Editing a minibinder against a DUF985 protein

The target is a DUF985 domain-containing protein from Pseudomonadota, possibly just one domain of it. Its binding site combines an exposed strand edge with prolines and aromatic residues in neighbouring strands and loops.

Target sequence: MVCAKDLIAQLKLAPHPEGGWYRETWRADATQGERASATLIYFLLEADQLSHWHTVDAAELWLWHSGDPLQLSTSMRDSAEVDRSILGPDLLGGHVAQQVVYAGDWQAARVIPGDHGFALVSCVVSPGFEFEGFTLAPPAWRPDA

Starting minibinder, 63 residues: MKVGETVKVELPEIDLTLDIKLLAAKKHLFKAEVEQKGKDMPFKMLIESLDEAVDYYRDIFSQ

Structure prediction before any mutation:
């Protein structure tokens, strides 16, 4: 059985400040001083981890690949409302394989525990991801609290 | 803490040094420069206390 540790090693993933494990696999070419049009990462979240609430100053696409289903939560800035979707394989049973998070919206994720103990996705950020545009909420903060 | 003030926090157990700068008057917003095996990783973290931020970094980067 494939476990998270084997994938982390094989894909050469490192801890992400939001939680989970990542590696940037592609960054669109850009003229010096200009922001890339897009970036692509692997992102792996273990069942005992969270992607903590954060914002990115660009659109972010989550693309589910394998493992357990992943619950992606979003909230518009200054809103107490939380929208949730489940990324996973059961497309006929209410899962989606992809989801967009709009620039500036709060986002968080958790694994819905199942047989694998992790979820593996790709994240595309457009325009390309820069940590200067990444903001992490306080660890215990929630938009609906 | 005052806006513009920088605090240096050393986490030798995980080989990290954090330079935490307070950015906003209405909220404590930290931009952390993380020395992780020779890399810079500046990002913003909204926090209610310095101890909260340090504990979070230890949890995330200690594996």
């Amino acid at each position: 059985m494939v476990c998270a540790k084997d994938l982390i090693a094989q894909l050469k993933l490192a801890p992400h400040p939001e939680g989970g494990w990542y590696r940037e696999t592609w960054r669109a070419d850009a003229t010096q001083g200009e922001r890339a049009s897009a970036t692509l990462i692997y992102f792996l979240l273990e069942a005992d981890q969270l992607s903590h609430w954060h914002t990115v100053d660009a659109a972010e696409l989550w693309l589910w690949h394998s493992g357990d289903p992943l619950q992606l939560s979003t909230s518009m800035r200054d809103s107490a409302e939380v929208d949730r979707s489940i990324l996973g394989p059961d497309l006929l049973g209410g899962h989606v394989a992809q989801q967009v998070v709009y620039a500036g919206d709060w986002q968080a994720a958790r694994v819905i525990p199942g047989d694998h103990g992790f979820a593996l996705v790709s994240c595309v950020v457009s325009p390309g991801f820069e940590f200067e545009g990444f903001t992490l909420a306080p660890p215990a903060w929630r938009p609906d609290a | 803490m005052k806006v513009g003030e920088t605090v240096k926090v050393e986490l030798p157990e995980i080989d990290l040094t954090l330079d935490i700068k307070l950015l906003a008057a209405k909220k404590h917003l930290f931009k952390a420069e993380v020395e992780q095996k020779g890399k810079d990783m500046p990002f913003k973290m909204l926090i209610e206390s310095l101890d909260e931020a340090v504990d979070y970094y230890r949890d995330i980067f200690s594996q």

All structures and binding effects here are predicted rather than measured. Each round edits the template, meaning the best binder so far, and edited residues always belong to the binder.

Round 1. Problem: What follows from changing Met45 to Arg in strand 4? Solution: The variant is inferior by the score. Met45 rests against target Leu136 and Pro139, a nonpolar surface that probably suits a charge poorly, though the variant has no reliable pose to confirm this.

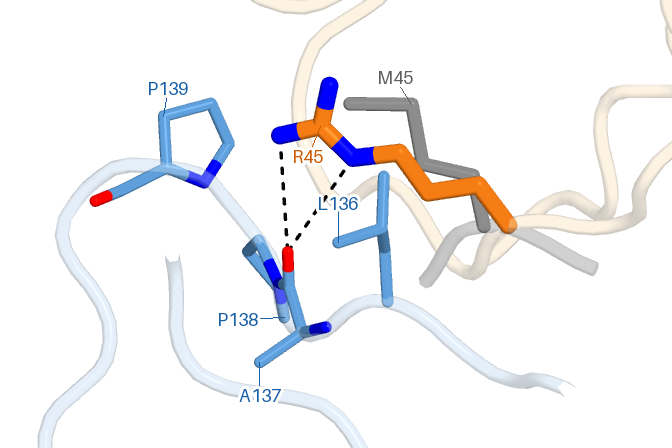
Met45 to Arg near target Leu136 and Pro139, with the old side chain gray, the new one orange and target residues blue. Dashes in these pictures mark polar contacts in a single prediction; some don't hold up in repeat predictions, and the text doesn't count them.

Round 2. Problem: How do Met41 to Tyr, in a loop, and Lys44 to Leu, in strand 4, fare together? Solution: They roughly tie with the template, which stays. Met41 contacts target Pro17 and Phe131, while Lys44 forms backbone hydrogen bonds with target Phe134 and Leu136. Leucine could keep those bonds, but its placement is uncertain.

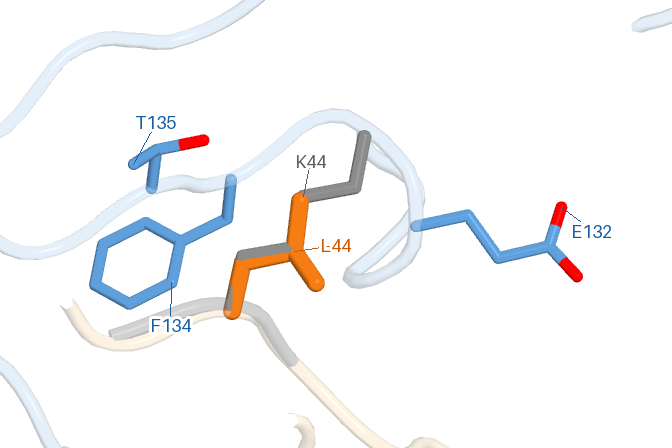
Lys44 to Leu near target Glu132, Phe134 and Thr135.

Round 3. Problem: What about Phe61 to His in the helix, with terminal Gln63 to His? Solution: The score is about level, so neither is kept. His61 retains target Pro15 but loses Pro17, and position 63 leaves target Trp21. Binder Met41 also loses target Pro17, while binder Phe43 gains target Leu136, perhaps compensating.

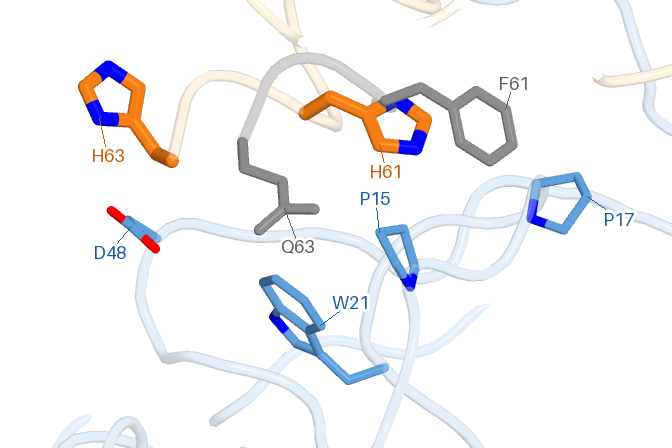
Phe61 to His and Gln63 to His with target Pro15, Pro17, Trp21 and Asp48.

Round 4. Problem: Does Leu46 to Ile in strand 4 matter? Solution: The two rank about equally, and leucine stays. It lies against target Trp106, Thr135 and Pro138. Its similarly nonpolar isomer may serve as well, although the new contacts are unresolved.

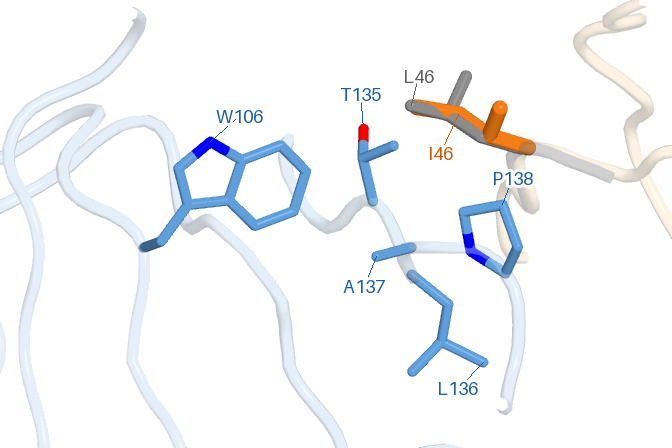
Leu46 to Ile near target Trp106, Thr135 and Pro138.

Round 5. Problem: How does Gln36 to Tyr in strand 3 compare? Solution: It is superior by the score and becomes the template. Neither residue touches the target steadily, so the contacts leave this gain unexplained.

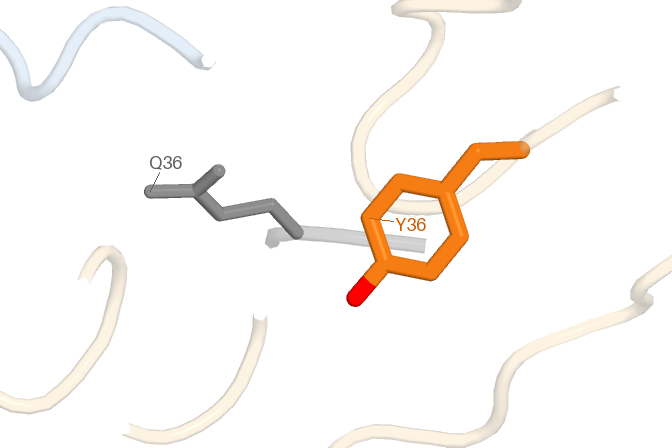
Gln36 to Tyr, with the old binder overlaid on the new pose and no target residue close enough to draw.

Round 6. Problem: What does Met45 to Tyr do? Solution: By the score, it is inferior to the template. No trustworthy pose emerges, but with both arginine and tyrosine faring poorly, the space beside target Leu136 and Pro139 seems to favor methionine's slim, nonpolar chain.

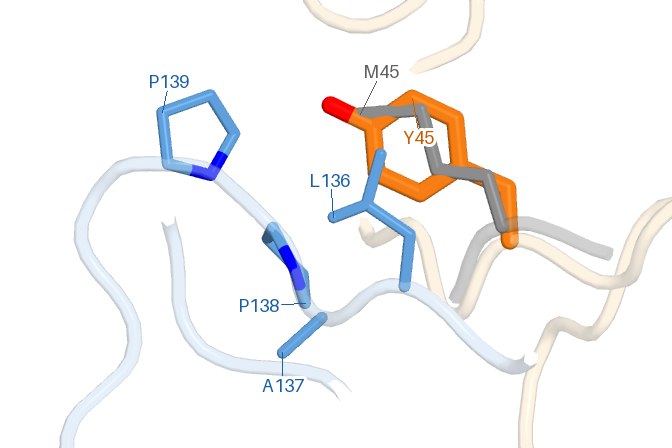
Met45 to Tyr beside target Leu136 and Pro139.

Round 7. Problem: What if Lys44 to Met accompanies Tyr56 to Arg in the helix? Solution: The pair is inferior by the score. Met44 maintains backbone pairing. Arg56 bonds to the backbone of target Ala137, but gives up tyrosine's hydrogen bonds to the target's Pro17 and Glu18 backbone and its contact with His52. Binder Met45 and Glu52 also lose target Pro139. These losses plausibly matter, though neither edit is isolated.

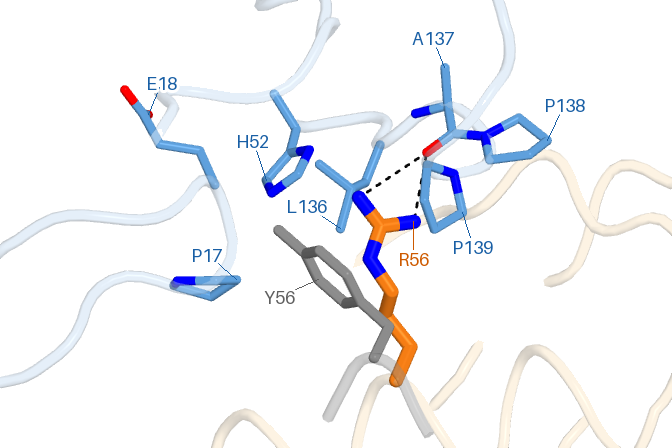
Tyr56 to Arg among target Pro17, Glu18, His52 and Ala137.

Round 8. Problem: How does Leu46 to Met fare alongside Glu52 to Thr in the helix? Solution: This combination is inferior by the score. In the template, Leu46 meets target Thr135 and Pro138, and Glu52 meets target Pro139. Threonine may be too short to reach, but the pose is uncertain and either edit could be responsible.

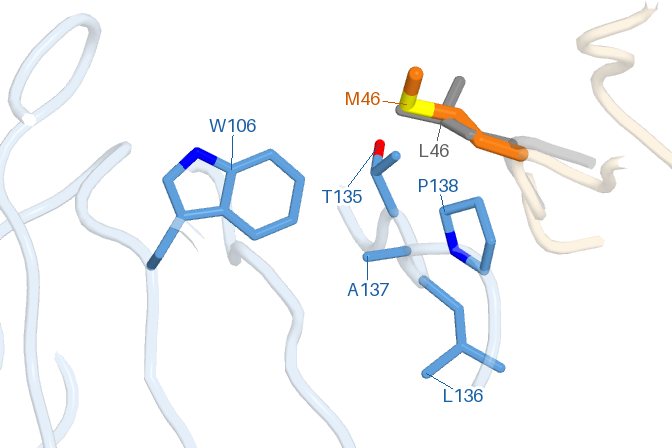
Leu46 to Met near target Trp106, Thr135 and Pro138.

Round 9. Problem: What comes of Pro42 to Glu, in the loop before strand 4, with Leu46 to Ile? Solution: The score rates it inferior. Pro42 only grazes target Phe131 and Glu132, and the new contacts are unknown. Since Ile46 is neutral on the earlier template, losing proline's rigidity is the likelier cause.

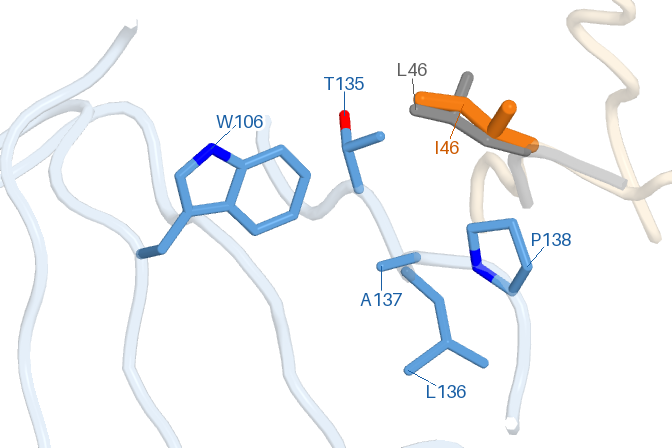
Leu46 to Ile beside target Thr135, Leu136 and Pro138.

Round 10. Problem: Where do Phe43 to Val, in strand 4, and Ile60 to Ser, in the helix, leave the design? Solution: It is far inferior by the score. Phe43 nestles among target Pro17, Phe131 and Phe134, whereas Ile60 merely skims the site. Losing the ring probably leaves a gap, but the edits are not separated and the variant cannot be placed reliably.

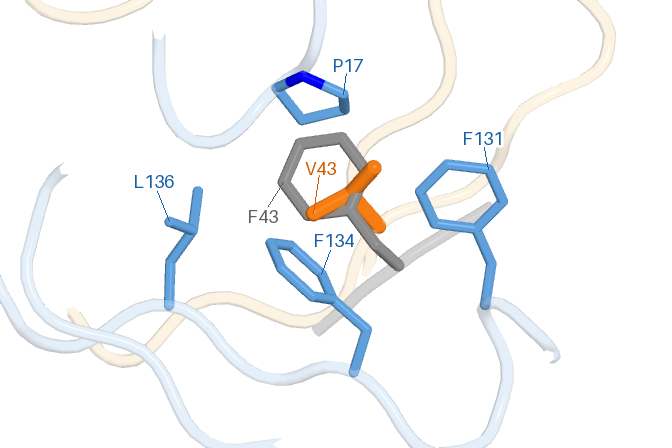
Phe43 to Val among target Pro17, Phe131 and Phe134.

Round 11. Problem: What is the effect of Ile60 to Met alone? Solution: Methionine is inferior by the score. Both side chains only brush target Pro15, His16 and Gly19, and just a faint touch on target Pro17 disappears, so the contacts explain little.

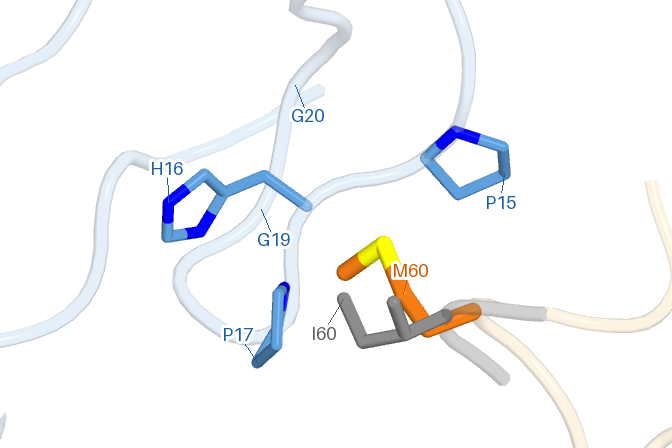
Ile60 to Met near target Pro15, His16, Pro17 and Gly19.

Round 12. Problem: How do Phe43 to Tyr and Tyr56 to Ser combine? Solution: Together they are far inferior by the score. One adds a hydroxyl beside nonpolar target Phe131 and Phe134; the other removes the side chain spanning target Glu18 and Leu136. Both could hurt, though no dependable pose shows how.

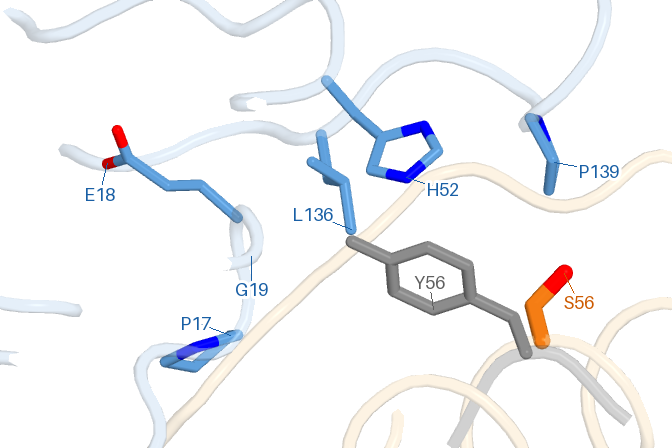
Tyr56 to Ser, overlaid on the template's pose, with target Glu18, His52 and Leu136.

Round 13. Problem: And Phe43 to Tyr with Lys44 to Met? Solution: The result is inferior by the score. Its contacts are unresolved, but Met44 preserves backbone pairing in round 7, so suspicion falls on burying tyrosine's hydroxyl among target Pro17, Phe131 and Phe134.

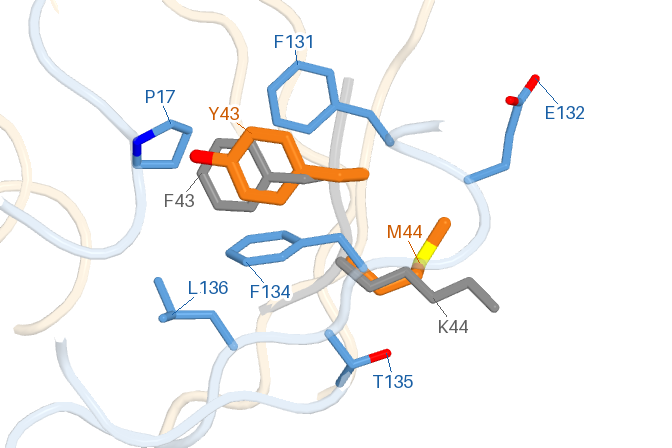
Phe43 to Tyr and Lys44 to Met near target Pro17, Phe131, Phe134 and Thr135.

Round 14. Problem: How does Phe61 to Arg rank? Solution: It ranks as inferior by the score. Phenylalanine lies against target Pro15 and Pro17, while arginine's position is unclear. Given that histidine is tolerated in round 3, these prolines may prefer a flat ring to a flexible, charged chain.

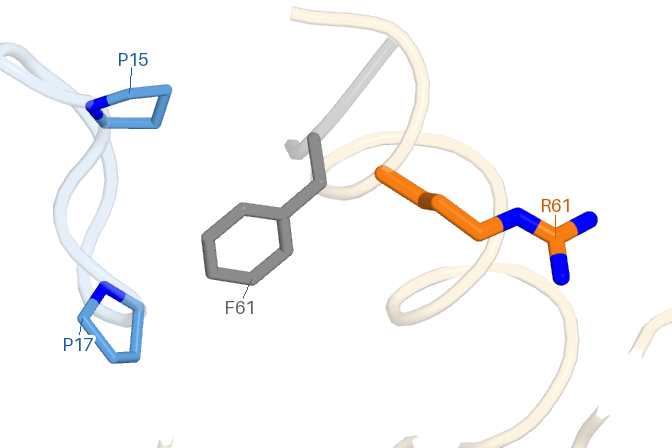
Phe61 to Arg beside target Pro15 and Pro17.

Round 15. Problem: What does Tyr56 to Ser do by itself? Solution: Serine is inferior by the score. The pose is uncertain, but serine seems too short to bond with the target's Pro17 and Glu18 backbone or cover its His52, Leu136 and Pro139. The larger drop in round 12 suggests that Tyr43 carries its own cost.

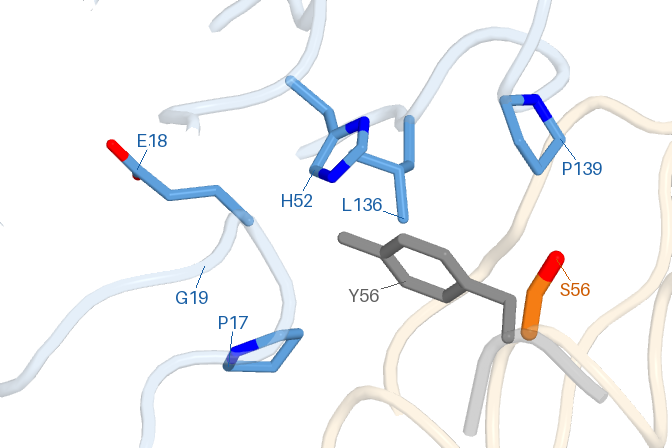
Tyr56 to Ser, overlaid on the template's pose, with target Pro17, Glu18, His52 and Pro139.

Round 16. Problem: What follows from Ile47 to Phe, in strand 4, with Tyr57 to Phe, in the helix? Solution: The pair is far superior by the score, and both join the template. Phe57 reaches target Leu136, where tyrosine has no steady contact, while position 47 still only grazes target Pro138. Binder Tyr36 replaces Met41 against target Pro17, and binder Leu46 trades target Thr135 for Ala137. Shedding the hydroxyl may allow closer nonpolar packing, and Phe47 may brace the fold, but the credit cannot be divided.

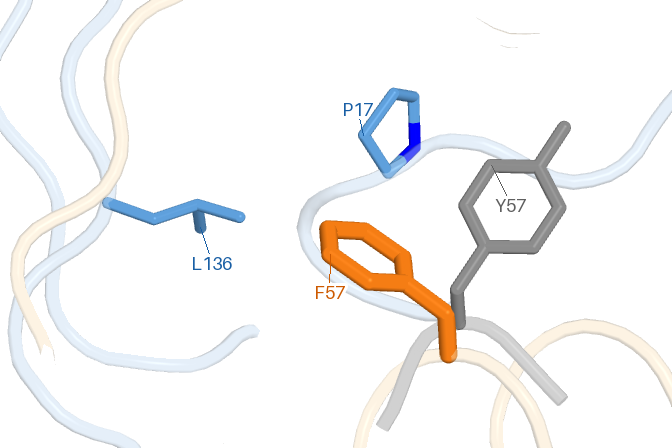
Tyr57 to Phe near target Pro17 and Leu136.

Round 17. Problem: How does Ala53 to Ile in the helix fare? Solution: By the score, it is inferior to the new template. Neither residue contacts the target steadily, but binder Phe57 shifts from target Leu136 to Pro17. Extra bulk one helical turn away may push that ring aside.

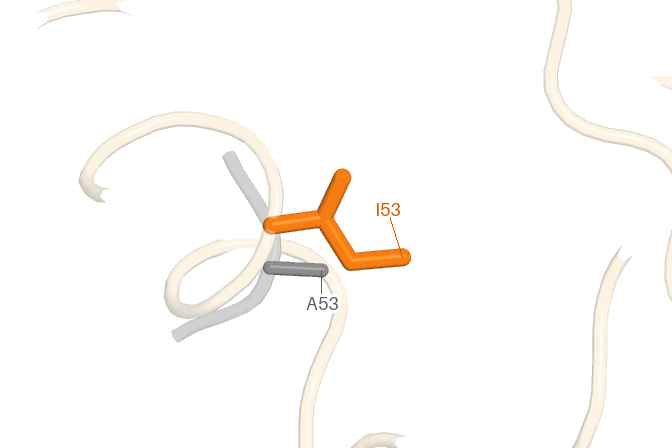
Ala53 to Ile, with no target residue close enough to draw.

Round 18. Problem: What about Lys44 to Gly with Phe47 to Gly? Solution: The variant is far inferior by the score. Gly44 keeps the backbone pairing but loses lysine's contact with target Thr135 and its hydrogen bond to the target's Glu132 backbone. Position 47 still skims target Pro138, while binder Tyr36, Met45 and Leu46 lose target Pro17, Pro139 and Ala137, respectively. Two flexible glycines probably loosen the strand.

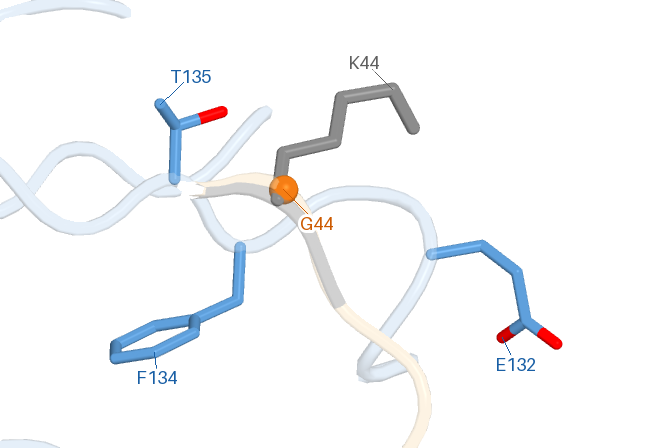
Lys44 to Gly near target Glu132, Phe134 and Thr135.

The best design comes from round 16 and carries Gln36 to Tyr, Ile47 to Phe and Tyr57 to Phe. It is far superior to the start by the score, and its interface is predicted with confidence.

Final sequence: MKVGETVKVELPEIDLTLDIKLLAAKKHLFKAEVEYKGKDMPFKMLFESLDEAVDYFRDIFSQ

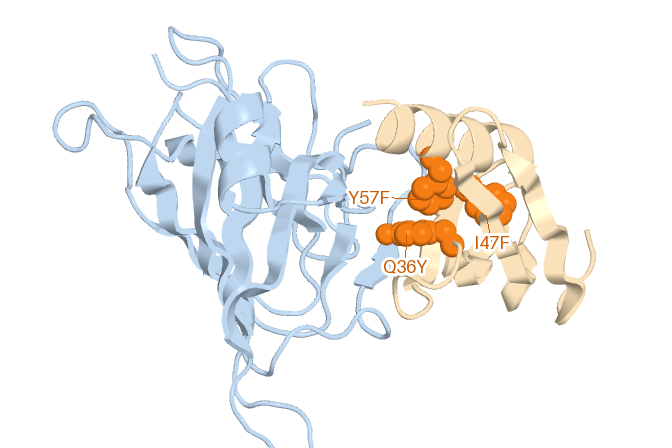
The final complex, with the target pale blue, the binder pale orange and side chains that differ from the start as orange spheres.

Against this target, the predictions favor a binder strand whose backbone at positions 44 and 46 pairs with target Phe134 and Leu136. Along it, they prefer phenylalanine at 43 for the target's aromatic patch, methionine at 45, and leucine or isoleucine at 46. In the binder's helix, they favor Tyr56 for both packing and hydrogen bonding, a small residue at 53, isoleucine at 60 and a ring at 61. Tyrosine at 36 and the phenylalanine pair at 47 and 57 supply the predicted gains. The predictions argue against arginine at 45 or 61, tyrosine at 45 and serine at 56, and, less certainly because the edits are paired, against replacing Pro42 or Phe43 or putting glycines in the pairing strand.